# Side-chain swaps in a minibinder against restriction endonuclease subunit S

A site built from a strand edge and neighboring helices poses a mixed chemical problem: backbone groups need hydrogen-bond partners, nonpolar side chains need cover, and charges need water or a countercharge. Here the site belongs to restriction endonuclease subunit S from Corynebacterium, possibly a single domain of it, and the binder has 86 residues. The structures and binding outcomes below are all predictions, with no measurements behind them.

Target sequence: MPVVDSSIWQEFVIGDLFEVKTSRTYAVRELEEITVGDEETINYVVRTKFNNGIKYRVHNTNELVVCPAGTISFGAENSVFFYQDEDYVVGRDVAYVDTQHLSRKVCLFLTAVLNTLTNRYSYD

Starting binder: MSLSKIKIKVPPSEYAEELRKKYKESGSGSLEEKLEEVLEYAYEKIKKIEDEESKIRVLSAVIILIAAYGKGKKIAKKFFSAFEKN

Predicted structure:
């Protein structure tokens, strides 16, 4: 029963399978750099495929709109999914799958599966 | 631009009913506890599979299981029925 005929594969819209949410996005110029000894920092997640999507940490102000820890971030063009262990802010065209009701172990497995299925078979 | 409309392709899976049955057998635990037990079962199955396409079919059943039961039991029946018929 090998899968040789990809014509029987089903397409699912990710928002139909999971709850996808967006947040206020930030450009670099809208964010404050961290300083030595800064205890108020937060990850800045962008569309990069490296470093778990994290460009760098930024100074966390009370005014930032934060994406919650325990969610899976992903970007428009590359569809690379990253599980975020900490709260974060996002750059342009980054959304997240709201997985806060699932354990970290389940989320890590789901992240791996999403990356396997979206990257391997997107251009079938 | 709506990121919620990104599509994934998922092959049908002969493992779908097996994982659904394992989930039901996990007893009265929380959603997370039952999913973790099924994921451990799926992981051990994948380790014994050598054929990459069969591994992907197990992963297909896993993603549908997570999506189905993350949205609730009633919706889960709907997703599994649609997935299995393909």
């Amino acid at each position: 029963m090998p899968v040789v005929d990809s014509s029987i594969w089903q397409e699912f819209v990710i928002g139909d399978l999971f709850e996808v949410k967006t947040s206020r996005t930030y450009a670099v110029r809208e964010l404050e750099e961290i300083t030595v000894g800064d205890e108020e920092t937060i990850n800045y997640v962008v569309r990069t495929k490296f470093n778990n999507g994290i460009k760098y940490r930024v100074h966390n102000t009370n005014e930032l709109v934060v994406c919650p820890a325990g969610t899976i971030s992903f970007g428009a063009e590359n569809s690379v999914f990253f599980y975020q262990d900490e709260d974060y802010v996002v750059g342009r065209d980054v959304a997240y799958v709201d997985t806060q009701h699932l354990s970290r172990k389940v989320c890590l497995f789901l992240t791996a599966v999403l990356n396997t299925l979206t990257n391997r078979y997107s251009y079938d | 631009m709506s990121l919620s409309k990104i599509k994934i392709k998922v092959p049908p899976s002969e493992y779908a009913e097996e994982l659904r049955k394992k989930y039901k057998e996990s007893g009265s635990g929380s959603l997370e506890e039952k999913l973790e037990e099924v994921l451990e079962y799926a992981y051990e199955k994948i380790k014994k599979i050598e054929d990459e396409e069969s591994k992907i079919r197990v992963l297909s059943a896993v993603i549908i299981l997570i999506a189905a039961y993350g949205k609730g039991k009633k919706i889960a029946k709907k997703f599994f029925s649609a997935f299995e018929k393909n």

Each mutant is compared with the parent sequence, the best design up to that point. Target residues are always labeled as such; all others belong to the binder.

## P12->I

P12->I leaves computed binding about the same. In the loop after the binder's strand, proline lies against target I8 and W9. Isoleucine keeps both, reaches target Q10 and, having the backbone NH that proline lacks, hydrogen-bonds to the main chain of target I8. These additions bring no clear gain, and the swap is dropped.

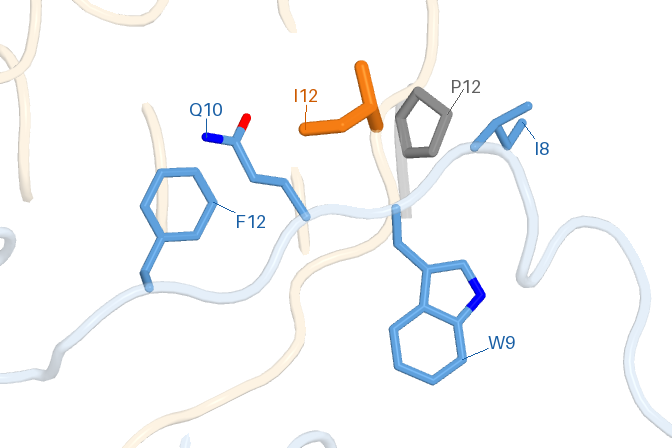
P12->I beside target I8, W9, Q10 and F12, with the old side chain gray, the new one orange and target residues blue. These views use one predicted model apiece and draw its polar contacts as dashes; the text counts only contacts that most of the models share.

## P12->Y + E40->D + I63->E

This mutant is a poorer predicted binder, with no reliable placement on the target. Besides replacing the loop proline, it shortens E40, which has no steady contact from helix 2, and puts a charge on helix 3 where I63 grazes target V113 and L117. A carboxylate in those nonpolar surroundings is a plausible cost, though the swaps cannot be separated.

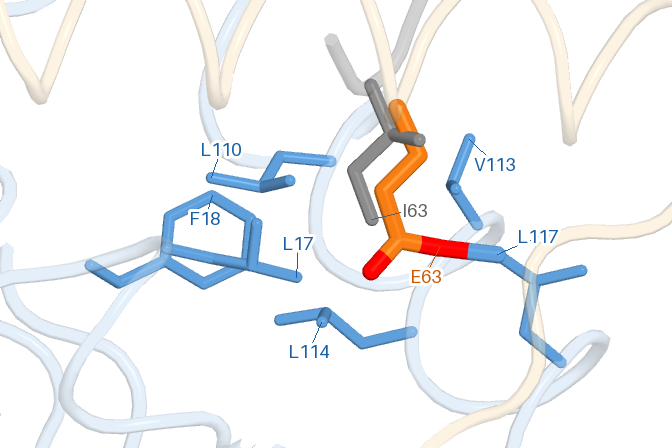
I63->E with target L17, F18, L110, V113, L114 and L117.

## K9->M

K9->M makes little difference to the calculation and is not kept. The strand lysine rests against target W9 and E11; methionine retains these and adds target Q10 and Y121. A positive charge appears dispensable here.

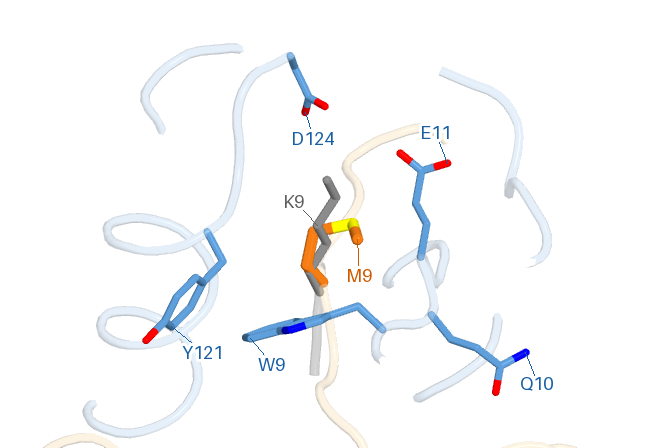
K9->M with target W9, Q10, E11, Y121 and D124.

## V10->N + E14->S + E32->A

The combination is computed to be unfavorable and yields no trustworthy complex. Neither E14, in a loop, nor E32, in helix 2, has a steady target contact. V10 pairs its backbone with target Q10 and covers target F12, so losing this strand-friendly, nonpolar residue is the likeliest cause.

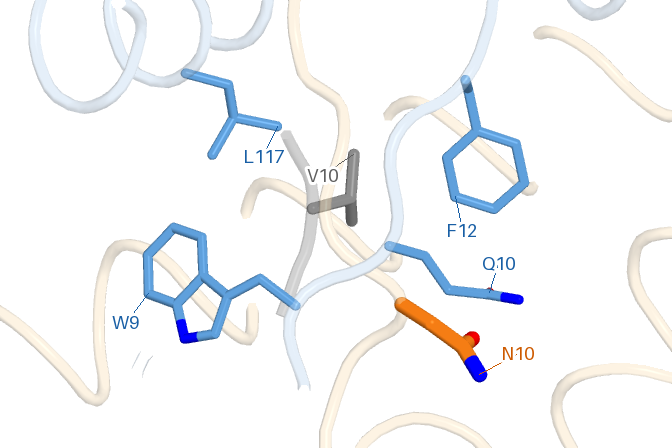
V10->N laid onto the parent's pose, with target W9, Q10, F12 and L117.

## K9->P + P11->G + E32->D

Computed binding holds roughly level, although the binder shifts. P9 stays against target W9 but loses target E11, G11 gives up proline's loop contact with target W9, and D32 brushes target H101. Contacts elsewhere are both gained and lost, and the parent sequence stays.

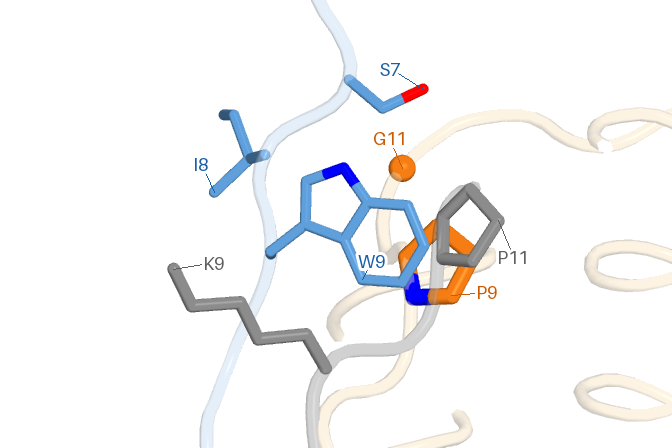
K9->P + P11->G with target S7, I8 and W9, the old binder laid onto the new pose.

## K9->E + L31->F + E53->S

The calculation disfavors this mutant and cannot place it with confidence. E9 brings a negative charge near target E11, which could repel it. However, L31 in helix 2, without steady target contact, also grows, and E53 in helix 3, at the edge of target Y121, shrinks, so the cause remains uncertain.

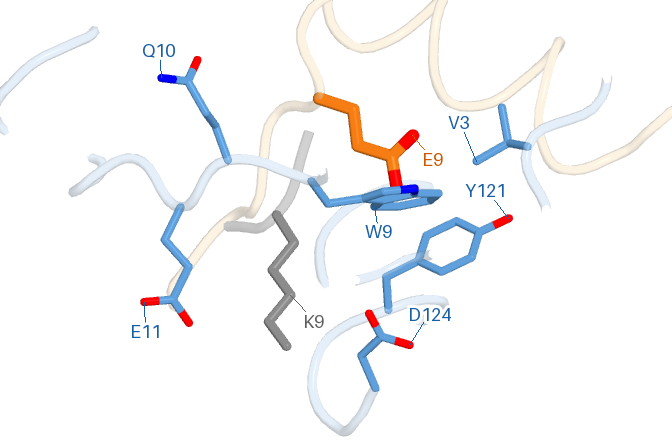
K9->E laid onto the parent's pose, with target V3, W9, Q10, E11, Y121 and D124.

## K5->Y + L31->I + E53->F

Predicted binding is essentially unchanged. Loop position 5 only skims target V13 as either residue, I31 still has no steady contact, and F53 settles against target V4. Aromatic rings at these peripheral positions seem to offer little, and none of the swaps is retained.

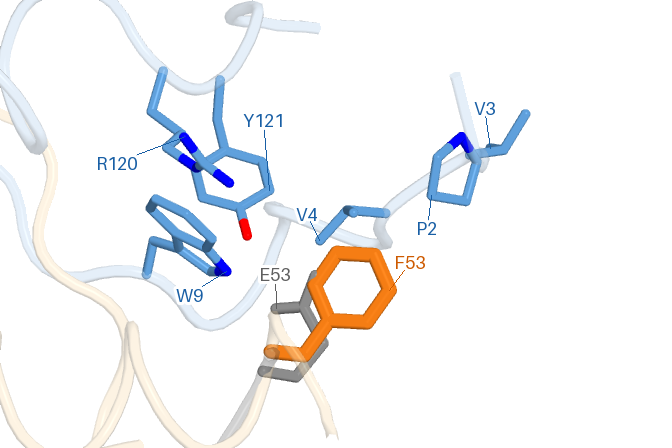
E53->F with target P2, V3, V4, W9, R120 and Y121.

## E14->L

E14->L is computed to be neutral and is set aside. Neither side chain engages the target steadily from this loop, so the added hydrophobicity probably has nothing to cover. New contacts from F79 to target F12 and L17 bring no clear benefit.

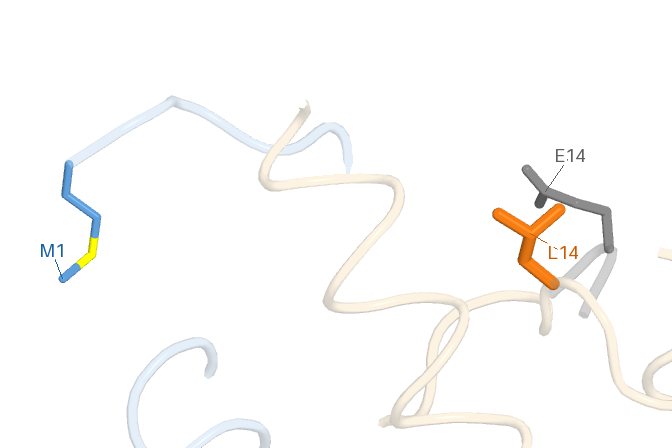
E14->L with target M1.

## L3->F + S4->G + I66->L

Computed binding goes up sharply, and this mutant becomes the parent sequence. In the N-terminal loop, L3 sits among target F74, A76, D93, V94 and A95; phenylalanine keeps these and extends to target T22, suggesting that the larger ring fills the pocket better. S4 touches target V20 and makes a backbone hydrogen bond with target G15, whereas G4 lies only lightly against target V13 and G15 in this model.

On helix 3, I66 has no steady contact, but L66 reaches target F18. The whole binder also shifts, with I6 now resting on target I14. The gain belongs to the three swaps together.

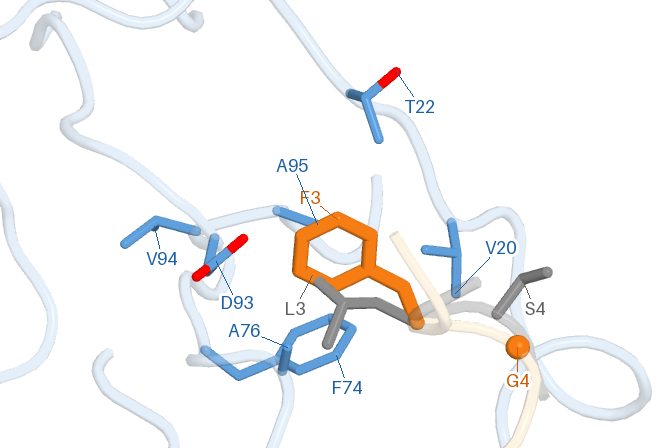
L3->F + S4->G with target V20, T22, F74, A76, D93, V94 and A95.

## I8->L + K9->Y + S60->I

This mutant is expected to be a much weaker binder. In the strand, L8 keeps the backbone pairing with target F12 but loses isoleucine's contact with target I14. Y9 adds target W9 and Y123, and I60 on helix 3 presses against target L117, which serine only grazed. The binder moves and I6 also leaves target I14, so the new shapes may crowd the interface out of position.

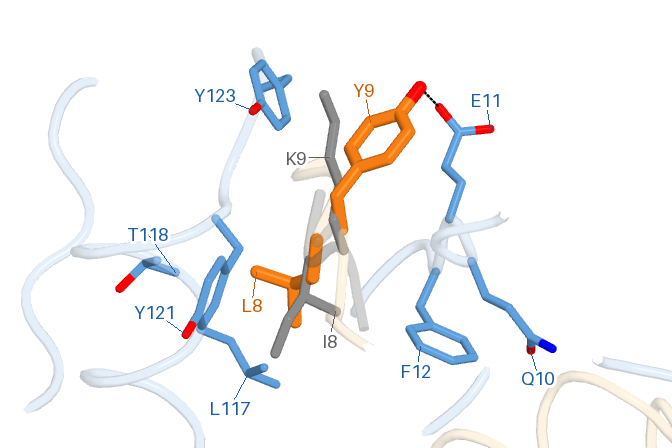
I8->L + K9->Y with target Q10, E11, F12, L117, T118, Y121 and Y123.

## I8->V

I8->V has little computed effect, and isoleucine stays. Valine loses side-chain contact with target F12 but preserves the backbone bond and still meets target I14, L117 and T118. A smaller beta-branched residue apparently serves this strand position.

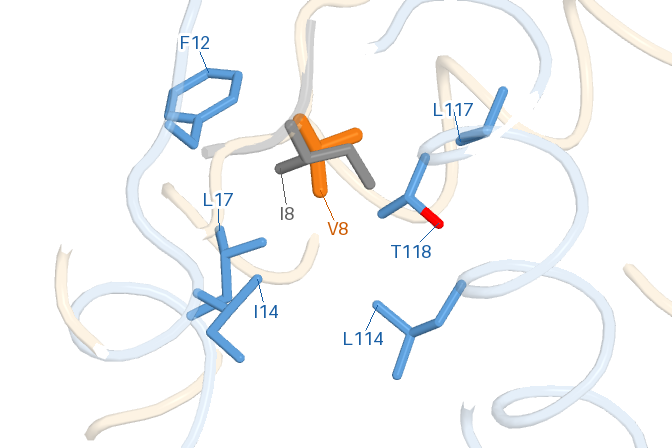
I8->V with target F12, I14, L17, L114, L117 and T118.

## I63->M

I63->M is strongly disfavored by the calculation. Isoleucine now nestles among target F12, L17, V113 and L117. Methionine loses target V113, and the salt bridge from K7 to target E11 also disappears. Together with the earlier glutamate mutant, this suggests that the position needs a compact, branched shape as well as nonpolar character.

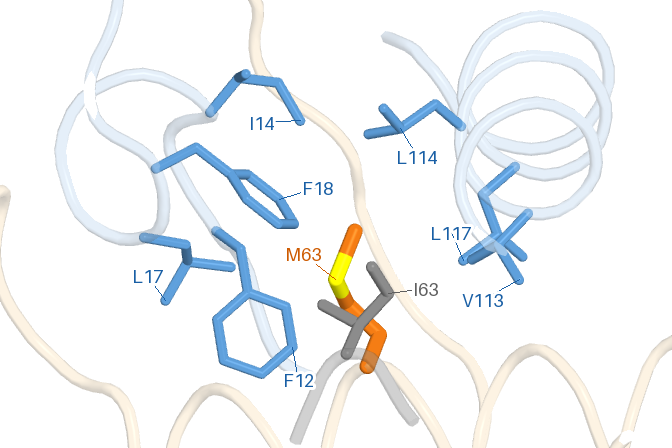
I63->M with target F12, I14, L17, F18, V113, L114 and L117.

## L59->M

L59->M gives a better predicted binder and is carried into the parent sequence. On helix 3, leucine touches target F109, V113, T116 and L117; methionine keeps all but target F109. The contacts alone do not explain the gain, though a flexible chain may lie more comfortably along this target helix.

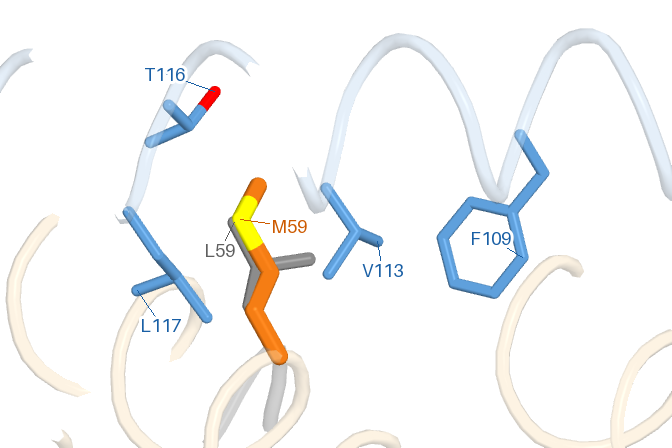
L59->M with target F109, V113, T116 and L117.

## K7->P

K7->P leaves predicted binding near the parent's level and is not adopted. Proline stays against target E11 but cannot form lysine's salt bridge. That ion pair seems to contribute little, perhaps because water competes for both charges.

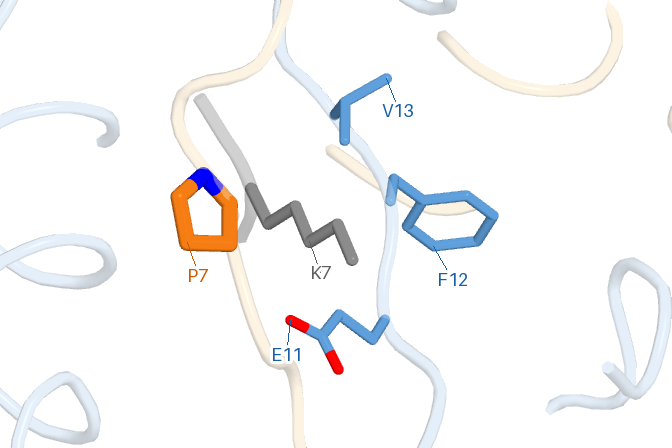
K7->P with target E11, F12 and V13.

## I6->V + K7->P + I8->V

Computed binding again scarcely moves, so the parent sequence stands. V6, just before the strand, loses side-chain contacts with target I14, F74 and A76, and P7 lacks the salt bridge. V8 now touches target L17 and L117. Both valines keep their backbone bonds, to target I14 and F12 respectively, which may explain the tolerance.

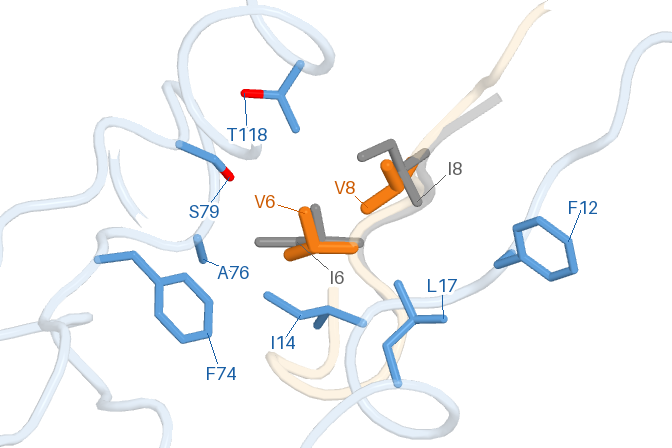
I6->V + I8->V with target F12, I14, L17, F74, A76, S79 and T118.

## I64->S

I64->S is neither favored nor disfavored by the calculation and is left out. From helix 3, isoleucine only skirts target F12, and serine makes similarly faint contact with target Q10 and F12. There seems to be little nonpolar contact to lose.

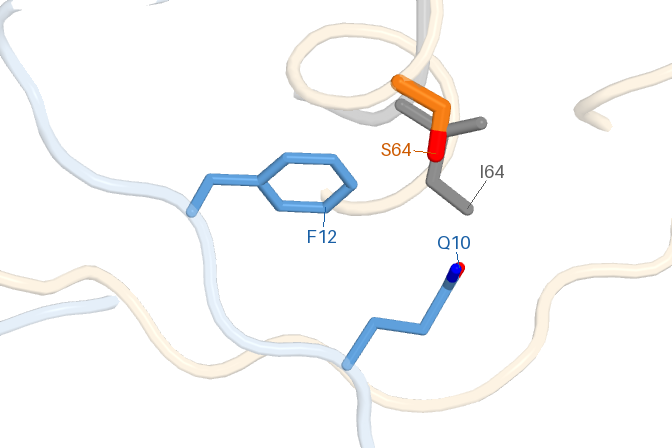
I64->S with target Q10 and F12.

## Y43->V

With Y43->V, computed binding goes down steeply. Tyrosine extends from helix 2 to target K105 and F109, while valine holds neither. The binder shifts, and E36 loses its hydrogen bond to the backbone of target S103. The long aromatic side chain probably helps seat this helix.

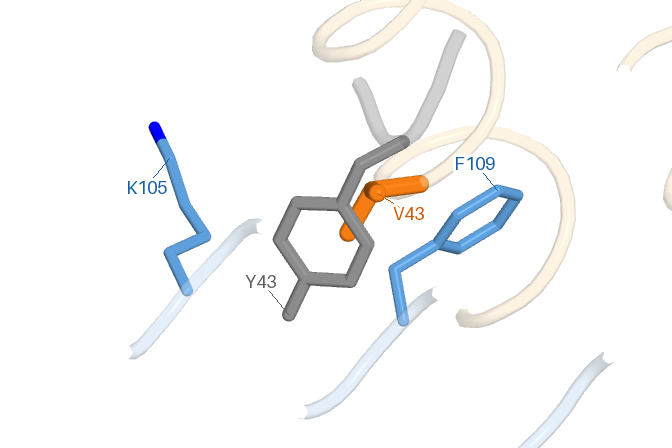
Y43->V with target K105 and F109.

## L66->P

L66->P is computed to be highly unfavorable. Proline still touches target F18, but I63 and A67 both lose target F12. Proline cannot donate a helical backbone hydrogen bond, so distortion of helix 3 is a reasonable explanation.

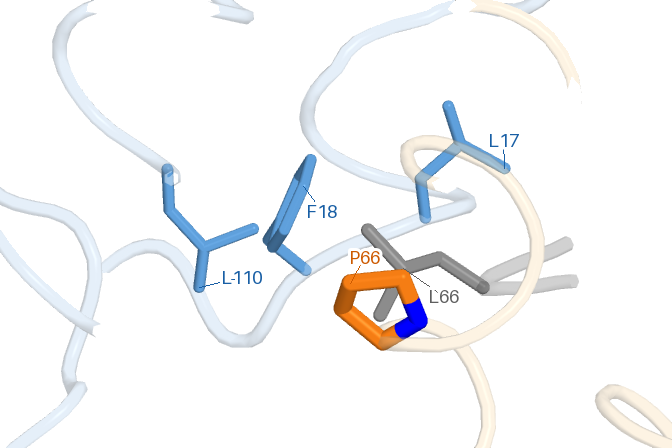
L66->P with target L17, F18 and L110.

## K7->I + L39->Q + Y43->F

This mutant is a far poorer predicted binder, with no dependable bound arrangement. It removes the charge that pairs with target E11, makes L39 polar where helix 2 covers target V106 and L110, and takes the hydroxyl from Y43 beside target K105 and F109. Since proline at position 7 is tolerated, the helix 2 swaps are the stronger suspects, though neither is tested alone.

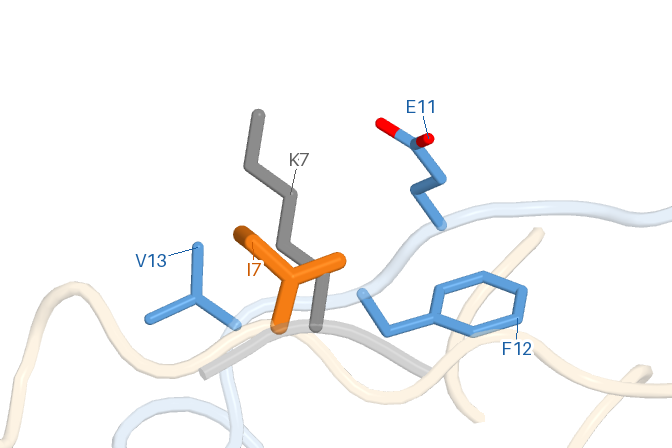
K7->I with target E11, F12 and V13.

## What the predictions favor at this site

The best design carries L3->F + S4->G + I66->L + L59->M. It is a much better predicted binder than the starting sequence, and its interface is modeled with confidence.

Final binder: MSFGKIKIKVPPSEYAEELRKKYKESGSGSLEEKLEEVLEYAYEKIKKIEDEESKIRVMSAVIILLAAYGKGKKIAKKFFSAFEKN

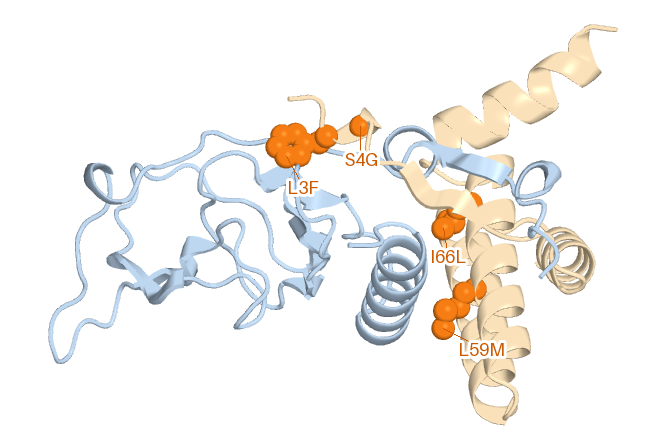
The final complex, with the target pale blue, the binder pale orange and side chains that differ from the start as orange spheres.

The predictions favor an extended segment whose backbone pairs with target G15, I14, F12 and Q10, here through G4, I6, I8 and V10. Beta-branched nonpolar residues suit positions 6, 8 and 10. Phenylalanine at position 3, beside target F74, and leucine at 66, against target F18, are favored as part of a set with G4.

On the helices, the calculation prefers flexible methionine at 59 along target V113, T116 and L117, branched isoleucine at 63 by target F12 and L17, and tyrosine at 43 over target K105 and F109. L39 is probably best kept nonpolar.

Avoid proline at 66, methionine at 63 and a short side chain at 43. Polar residues at 10, 39 or 63 and a negative charge at 9 are also suspect, though seen only in combinations. Extra contacts at the rim, and the salt bridge with target E11, make little predicted difference.